Biochemist: The target is a BrnT family toxin from Cyanophyceae: MGIKFNGFDWNQGNEQKCQKHGLIKSEIEAFFLGKLWVAPDVKHSDLEDRYLAVGRSSNGRPMFVAFTLRNYQGEILIRPISARYMHEREVTKYEEAFTKNED

The starting nanobody, numbered sequentially rather than by an antibody scheme, is: QVQLVESGGGLVQAGGSLRLSCAASGRTSSLQIMGWFRQAPGKEREFVAAIYWILRITYYADSVKGRFTISRDNAKNTVYLQMNSLKPEDTAVYYCAASKFNTFTVPSEDDYYWGQGTQVTVSS

The predicted pose of the binder on its target:
Amino acid sequence: MGIKFNGFDWNQGNEQKCQKHGLIKSEIEAFFLGKLWVAPDVKHSDLEDRYLAVGRSSNGRPMFVAFTLRNYQGEILIRPISARYMHEREVTKYEEAFTKNED
Amino acid sequence: QVQLVESGGGLVQAGGSLRLSCAASGRTSSLQIMGWFRQAPGKEREFVAAIYWILRITYYADSVKGRFTISRDNAKNTVYLQMNSLKPEDTAVYYCAASKFNTFTVPSEDDYYWGQGTQVTVSS
Repeated sequence: MGIKFNGFDWNQGNEQKCQKHGLIKSEIEAFFLGKLWVAPDVKHSDLEDRYLAVGRSSNGRPMFVAFTLRNYQGEILIRPISARYMHEREVTKYEEAFTKNED
Repeated sequence: QVQLVESGGGLVQAGGSLRLSCAASGRTSSLQIMGWFRQAPGKEREFVAAIYWILRITYYADSVKGRFTISRDNAKNTVYLQMNSLKPEDTAVYYCAASKFNTFTVPSEDDYYWGQGTQVTVSS
């Protein structure tokens, strides 16, 4: 099947910012390969569209990652902007927001 | 519960065109991805095209790039597959699929809601 995005857009700036809270690049990349809830980041989308992703790390801990998409000659790359672990009550808030009107 | 209803399948000559539609109903407000898969007799179901709801990007299998176009109508929760330059190898049952989860890889089939399928037959 093998259908994937073209990878990740890392440079020194977002590598430092995303790893600031104890997560490493490989964990952040693994997070994006799992099941995510994605929403627009309206608060931070002044200059480019930004998104928020909620999901879990490889060890099951809740994670929150802000990201954008970069398009280089038709290749779409994921650019993480910031990443952190979440408390379970934060996850509950996002899960409720994603499932609003499910009934 | 999300219900998916496909339409637009049929018989067409090679080089022709068809447009498939998939209407979603039920609990559709949390859908993250919609798309199309197909299955020819004796073969595994294969990915065709997807559209990401929030991200607004489209993604295609290599075998259909340039010939097929996926699009959406937000007002009707409907996804379309415009199939041009059809070939006999495009003959298959085409299934609409939808997921509440966003993923950047091929998800498990268990993570999708599925329609009943619509037959597309391309004759030489």

Structural biologist: All structures and binding outcomes here are computed, and none has been checked by experiment.

Biochemist: What happens when the nanobody takes Ser30Arg, Phe101Tyr and Thr105Arg?

Structural biologist: Predicted binding is sharply reduced. In CDR3, Phe101 normally rests against target Lys35, and Thr105 hydrogen-bonds to the backbone of target Leu33; Ser30 in CDR1 has no steady partner. The mutant cannot be placed reliably, so its contacts are unknown, and the starting design remains the parent sequence.

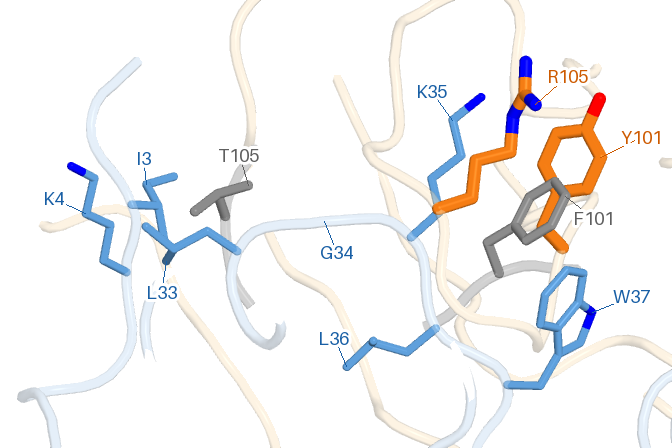
Thr105Arg and Phe101Tyr near target Leu33 and Lys35, overlaid on the parent pose, with old side chains gray, new ones orange and target residues blue. Each close-up shows one of several predicted models, with close polar atoms joined by dashes; the text goes by what most predictions agree on, which may be fewer bonds.

Biochemist: And Ser30Val, Tyr52Trp and Tyr59Thr?

Structural biologist: These leave predicted binding greatly reduced, with no dependable pose. In the parent's CDR2, Tyr52 touches target Phe5, while Tyr59 covers target Ile3 and Lys4 and hydrogen-bonds to the Lys4 backbone. Threonine may be too short to do the same.

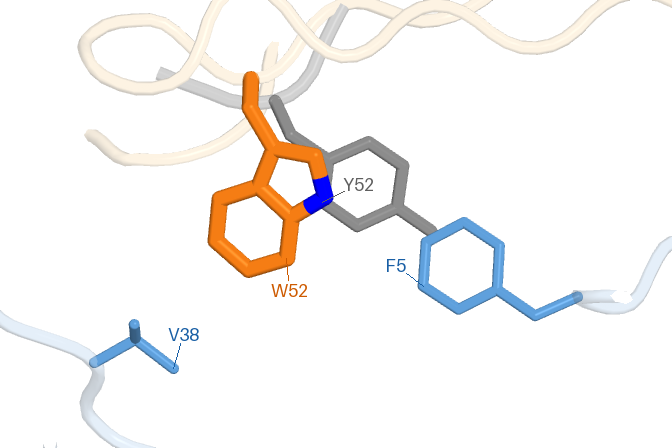
Tyr52Trp overlaid on the parent pose, beside target Phe5 and Val38.

Biochemist: Suppose Tyr52Trp comes with Ser30Pro and Tyr59Ser.

Structural biologist: Again predicted binding is much reduced and the placement uncertain. Serine gives up the ring that covers target Ile3, and proline restricts CDR1. The shared tryptophan might crowd target Phe5, but it isn't tested alone.

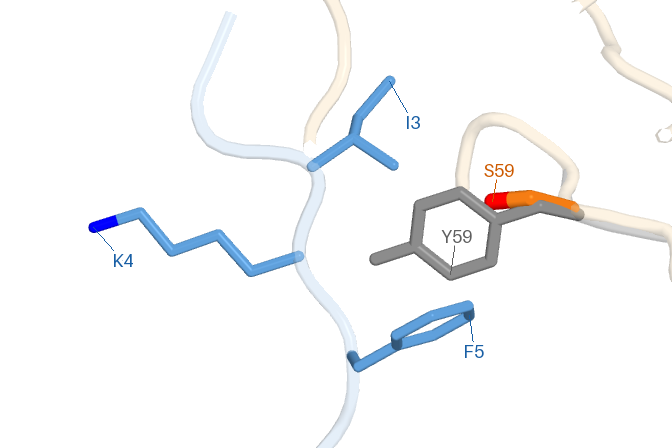
Tyr59Ser overlaid on the parent pose, beside target Ile3, Lys4 and Phe5.

Biochemist: What about Lys100Arg, Asn102Val and Thr105Leu, all in CDR3?

Structural biologist: Predicted binding is essentially unchanged. Arg100 trades the salt bridge to target Glu102 for a hydrogen bond to the backbone of target Asn101. Val102 keeps the backbone-to-backbone bond with target Leu36, which needs no particular side chain. Leu105 still touches target Leu33 but loses threonine's hydrogen bond. Gains and losses may cancel, and the parent sequence stays.

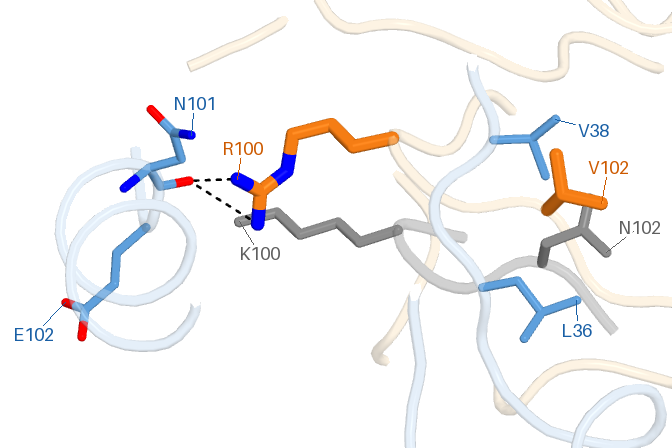
Asn102Val and Lys100Arg with target Leu36, Val38, Asn101 and Glu102.

Biochemist: How do Asn102Ala, Thr103His and Pro107Leu fare?

Structural biologist: The mutant's predicted binding is heavily reduced, and no convincing complex emerges. Binder Asn102 ordinarily lies on target Leu36 and Val38, Thr103 only grazes target Gly34, and Pro107 has no lasting contact. Losing proline could loosen CDR3, though the contacts can't establish that.

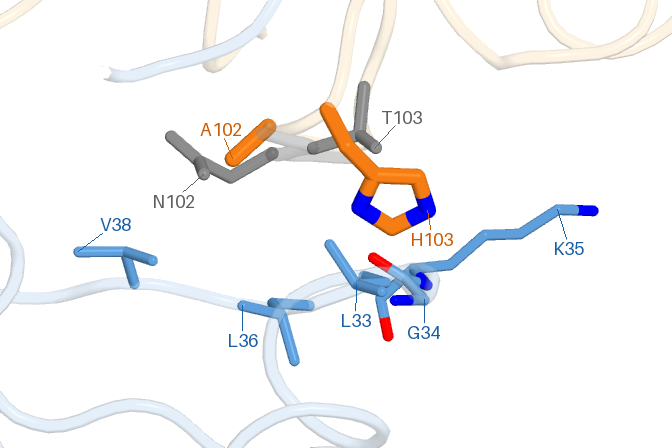
Asn102Ala and Thr103His overlaid on the parent pose, near target Gly34, Leu36 and Val38.

Biochemist: Take Phe101Met, Asn102His and Thr105Ile.

Structural biologist: Predicted binding is steeply reduced, without a trustworthy pose. All three sit along the target's Leu33 to Val38 stretch. Methionine replaces the flat ring against target Lys35 with a flexible chain, which may support this part of CDR3 less well.

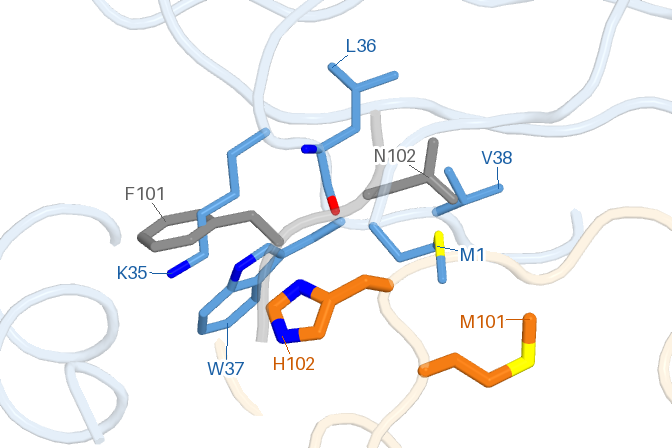
Asn102His and Phe101Met near target Lys35, Leu36 and Val38.

Biochemist: What comes of Ile57Lys, Phe104Val and Val106Ile?

Structural biologist: Greatly reduced predicted binding, and an unresolved pose. The parent's Phe104 sits among target Phe5, Phe32, Leu36, Phe67 and Ile78, and Ile57 meets target Phe5, Leu69 and Ile76. Valine probably underfills that hydrophobic pocket, while lysine brings charge to an oily surface. The swap at 106, beside target Met1, is chemically milder.

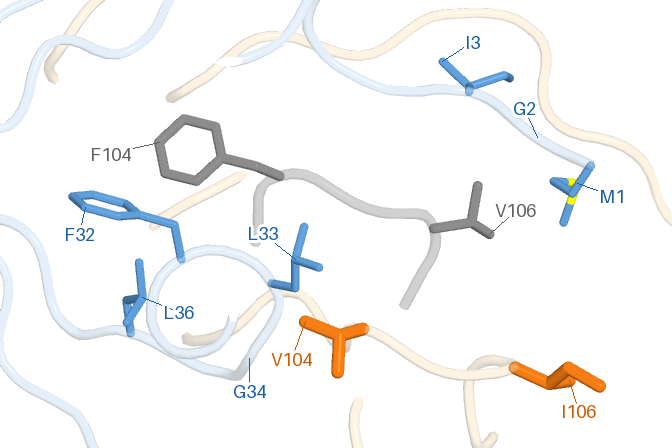
Phe104Val and Val106Ile overlaid on the parent pose, near target Met1, Phe32 and Leu36.

Biochemist: And Leu55Ala, Tyr59Leu and Phe104Trp?

Structural biologist: Here predicted binding is strongly reduced, with no reliable placement. Binder Leu55 normally nestles against target Tyr51, Phe67 and Leu69, which alanine would struggle to reach. Leu59 lacks tyrosine's hydroxyl, and tryptophan may be too large for the pocket around 104.

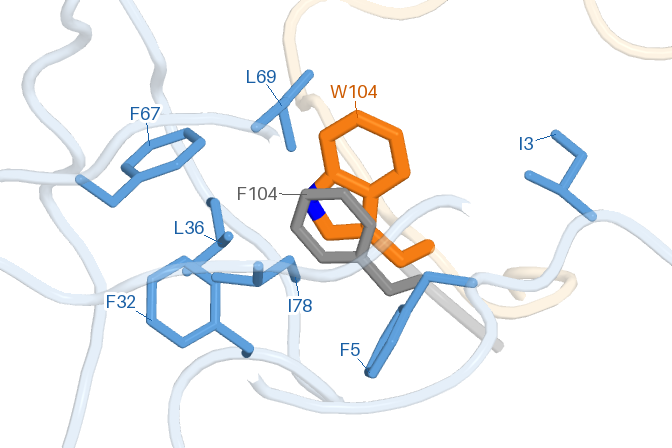
Phe104Trp among target Phe5, Phe32, Leu36 and Phe67.

Biochemist: What do Tyr59Val, Asn102His and Phe104Leu do?

Structural biologist: Predicted binding is reduced, though less drastically. Leu104 retains target Phe5, Phe32 and Ile78 and adds Leu33, but loses Leu36 and Phe67. Val59 touches only target Lys4, without the hydrogen bond, while His102 preserves the backbone pairing with target Leu36. Thinner hydrophobic packing is a plausible cause.

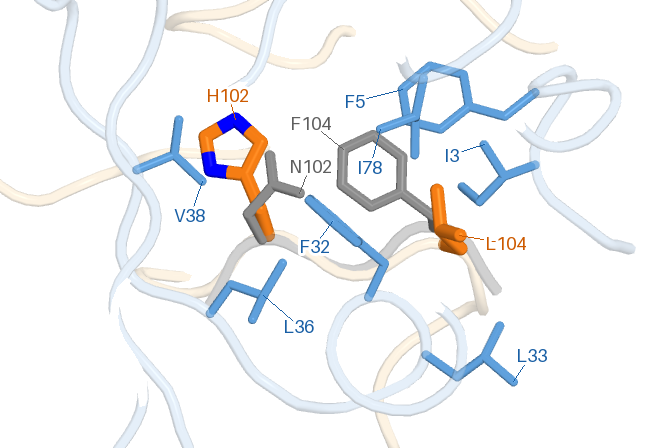
Phe104Leu and Asn102His with target Phe5, Phe32, Leu36 and Val38.

Biochemist: How about Gln32Asn, Phe101Tyr and Thr105Ser?

Structural biologist: Conservative as they look, predicted binding is severely reduced and the pose indeterminate. Gln32 in CDR1 hydrogen-bonds to the backbone of target Val38, and the shorter asparagine may not reach. The other swaps add a hydroxyl near target Lys35 and remove a methyl near target Leu33.

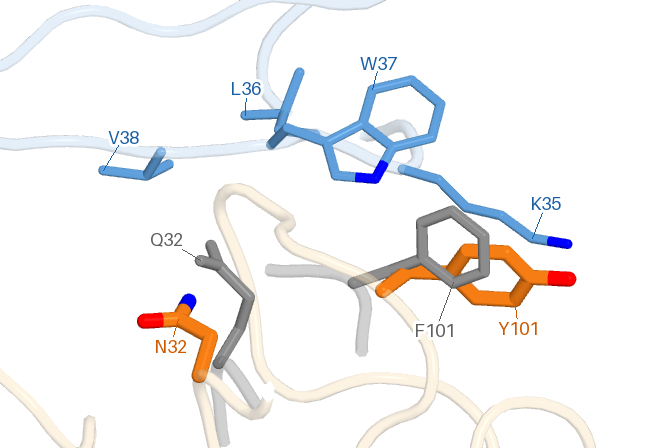
Phe101Tyr and Gln32Asn overlaid on the parent pose, near target Lys35 and Val38.

Biochemist: Consider Leu55Phe, Tyr59Arg and Phe104Gly.

Structural biologist: That combination has far reduced predicted binding and no credible pose. Glycine removes the whole ring from the target's pocket. Phenylalanine could crowd target Tyr51 and Phe67, and arginine puts a positive charge near target Lys4. Any of these might contribute.

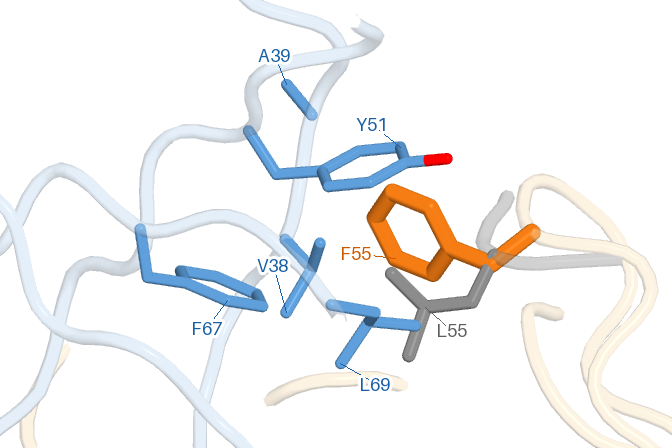
Leu55Phe overlaid on the parent pose, near target Tyr51, Phe67 and Leu69.

Biochemist: What if the swaps are Leu55Tyr, Tyr59Ser and Phe101Ile?

Structural biologist: Predicted binding ends up much reduced, and the placement is unclear. Binder Phe104 is intact, so it evidently isn't enough by itself. Tyr55 brings bulk and a hydroxyl toward target Phe67 and Leu69, while the rings against target Ile3 and Lys35 are gone.

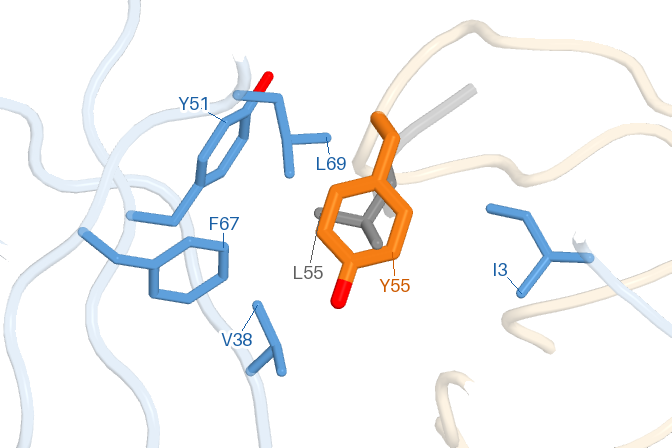
Leu55Tyr beside target Tyr51, Phe67 and Leu69.

Biochemist: And Tyr52Trp with Ile54Lys and Phe104Met?

Structural biologist: They give sharply reduced predicted binding, with no pose to trust. The parent's Ile54 lies across target Val38, Ala39, Pro40 and Tyr51, a largely nonpolar patch that probably suits lysine poorly. Met104 stays hydrophobic but lacks the ring's shape, and Trp52 again adds bulk.

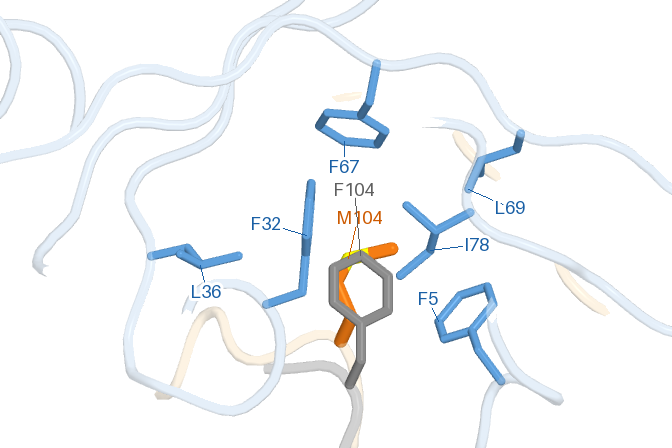
Phe104Met among target Phe5, Phe32, Leu36 and Ile78.

Biochemist: Where do Leu55Arg, Phe101Tyr and Asn102Lys lead?

Structural biologist: To greatly reduced predicted binding and an uncertain complex. Arg55 would face target Phe67 and Leu69, and Lys102 would face target Leu36 and Val38. Burying charge against such side chains is usually costly, although Tyr101 may share the blame.

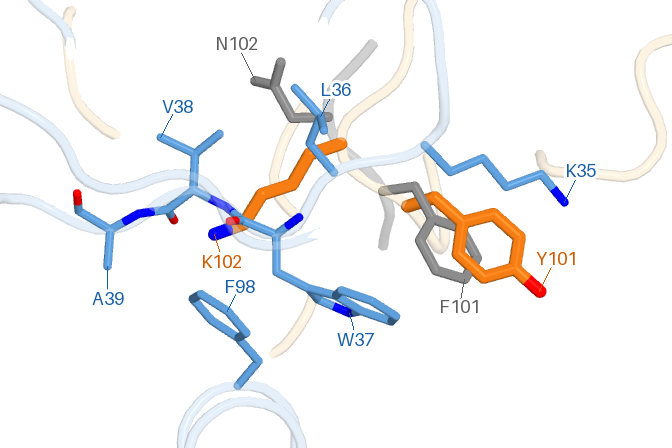
Asn102Lys and Phe101Tyr overlaid on the parent pose, near target Lys35, Leu36 and Val38.

Biochemist: What about Ser30Thr, Tyr59Ser and Phe104Arg?

Structural biologist: Predicted binding is drastically reduced, and the mutant has no settled position. The hydrophobic pocket that holds Phe104 offers arginine no obvious countercharge, and Ser59 probably gives up packing on target Ile3. The parent sequence is still the starting one.

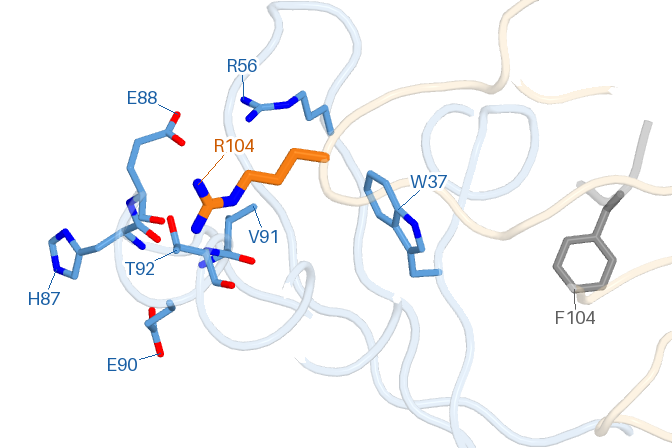
Phe104Arg overlaid on the parent pose, with target Trp37, Arg56, His87 and Glu88 drawn.

Biochemist: How do Tyr52Asn, Asn102Ala and Thr105Arg turn out?

Structural biologist: Predicted binding is improved, and this becomes the parent sequence. Asn52 has no steady contact, Ala102 keeps the backbone bond to target Leu36, and Arg105 touches target Leu33 without threonine's hydrogen bond. CDR2 loses some packing, but binder Lys100 gains hydrogen bonds to the backbones of target Glu96 and Thr99, and Phe101 reaches target Ala97. The benefit may therefore be indirect. Ala102 and Arg105 each appeared in weaker mutants, so their company seems to matter.

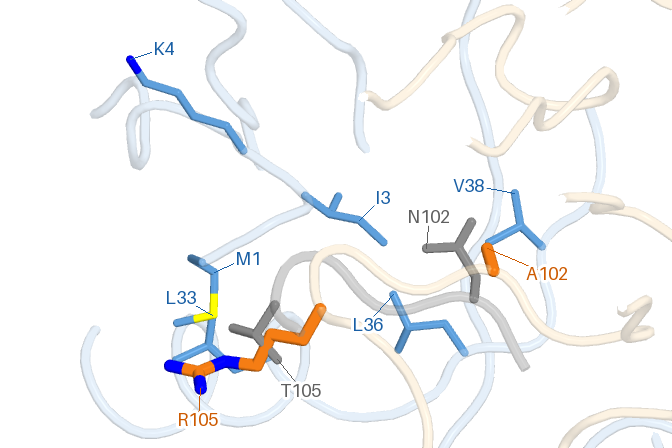
Asn102Ala and Thr105Arg with target Leu33, Leu36 and Val38.

Biochemist: On that parent, what do Ser30Arg, Lys100Thr and Phe101Tyr do?

Structural biologist: With these, predicted binding is reduced. Thr100 loses lysine's hydrogen bonds near the target's C-terminus and only brushes target Trp37. Tyr101 keeps target Lys35 but loses Leu36, Trp37 and Ala97. Arg30 exchanges a hydrogen bond to target Glu96 for one to the Ala97 backbone, which apparently doesn't compensate. The swaps are dropped.

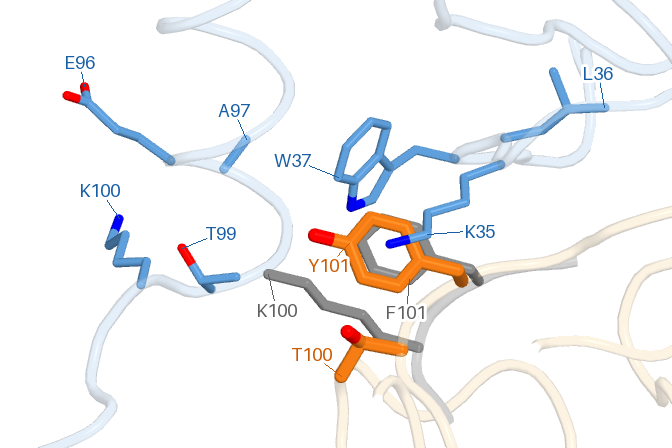
Phe101Tyr and Lys100Thr near target Lys35, Trp37, Glu96 and Thr99.

Biochemist: And Tyr59Met, Thr103His and Val106Gly?

Structural biologist: Predicted binding is greatly improved, so all three are kept. Met59 adds target Phe5 to its Ile3 contact. His103 hydrogen-bonds to the backbones of target Phe32 and Gly34 and leans on Leu33, where threonine hardly engaged. Gly106 skims target Gly2 and may let the loop relax.

The pose also shifts: binder Phe104 leaves target Phe5, Leu36 and Ile78, while Leu55 and Ile57 take up Phe5. No single swap can be credited, and His103 appeared earlier in a much weaker mutant.

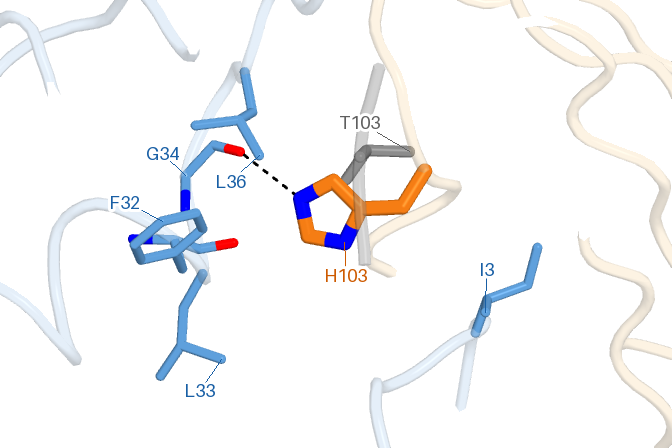
Thr103His beside target Phe32, Leu33 and Gly34.

Biochemist: Which design is best overall?

Structural biologist: That last mutant, carrying Tyr52Asn, Tyr59Met, Asn102Ala, Thr103His, Thr105Arg and Val106Gly. Its modelled interface is confident, and predicted binding is greatly improved over the start: QVQLVESGGGLVQAGGSLRLSCAASGRTSSLQIMGWFRQAPGKEREFVAAINWILRITMYADSVKGRFTISRDNAKNTVYLQMNSLKPEDTAVYYCAASKFAHFRGPSEDDYYWGQGTQVTVSS

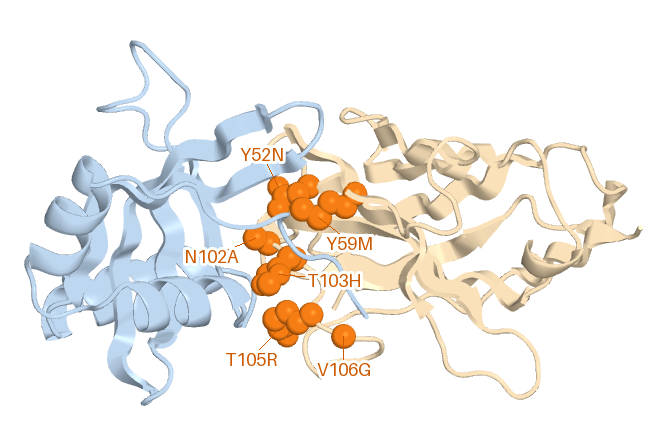
The final complex, with the target pale blue, the binder pale orange and side chains that differ from the start as orange spheres.

Biochemist: So what does this target want from a binder?

Structural biologist: The predictions favor hydrophobic, non-aromatic side chains in CDR2: Ile54 on target Val38 to Pro40, Leu55 against target Phe5, Tyr51, Phe67 and Leu69, Ile57 on target Phe5 and Ile76, and Met59 over target Ile3 and Phe5.

They also favor hydrogen bonds to the target's backbone, from binder Gln32 to Val38, Ala102 to Leu36, His103 to Phe32 and Gly34, and Phe104 to Ile3. Binder Phe101 supplies a ring along target Lys35 to Trp37. Charge fits where it has a partner, as with binder Arg56 and target Asp49, or binder Asp110 and target Lys35.

They disfavor charge at binder positions 54, 55, 57 and 104, tryptophan at 52, short side chains at 59, and replacing Leu55, Phe101 or Phe104. Since swaps always come in groups, these are predicted trends rather than rules for single residues.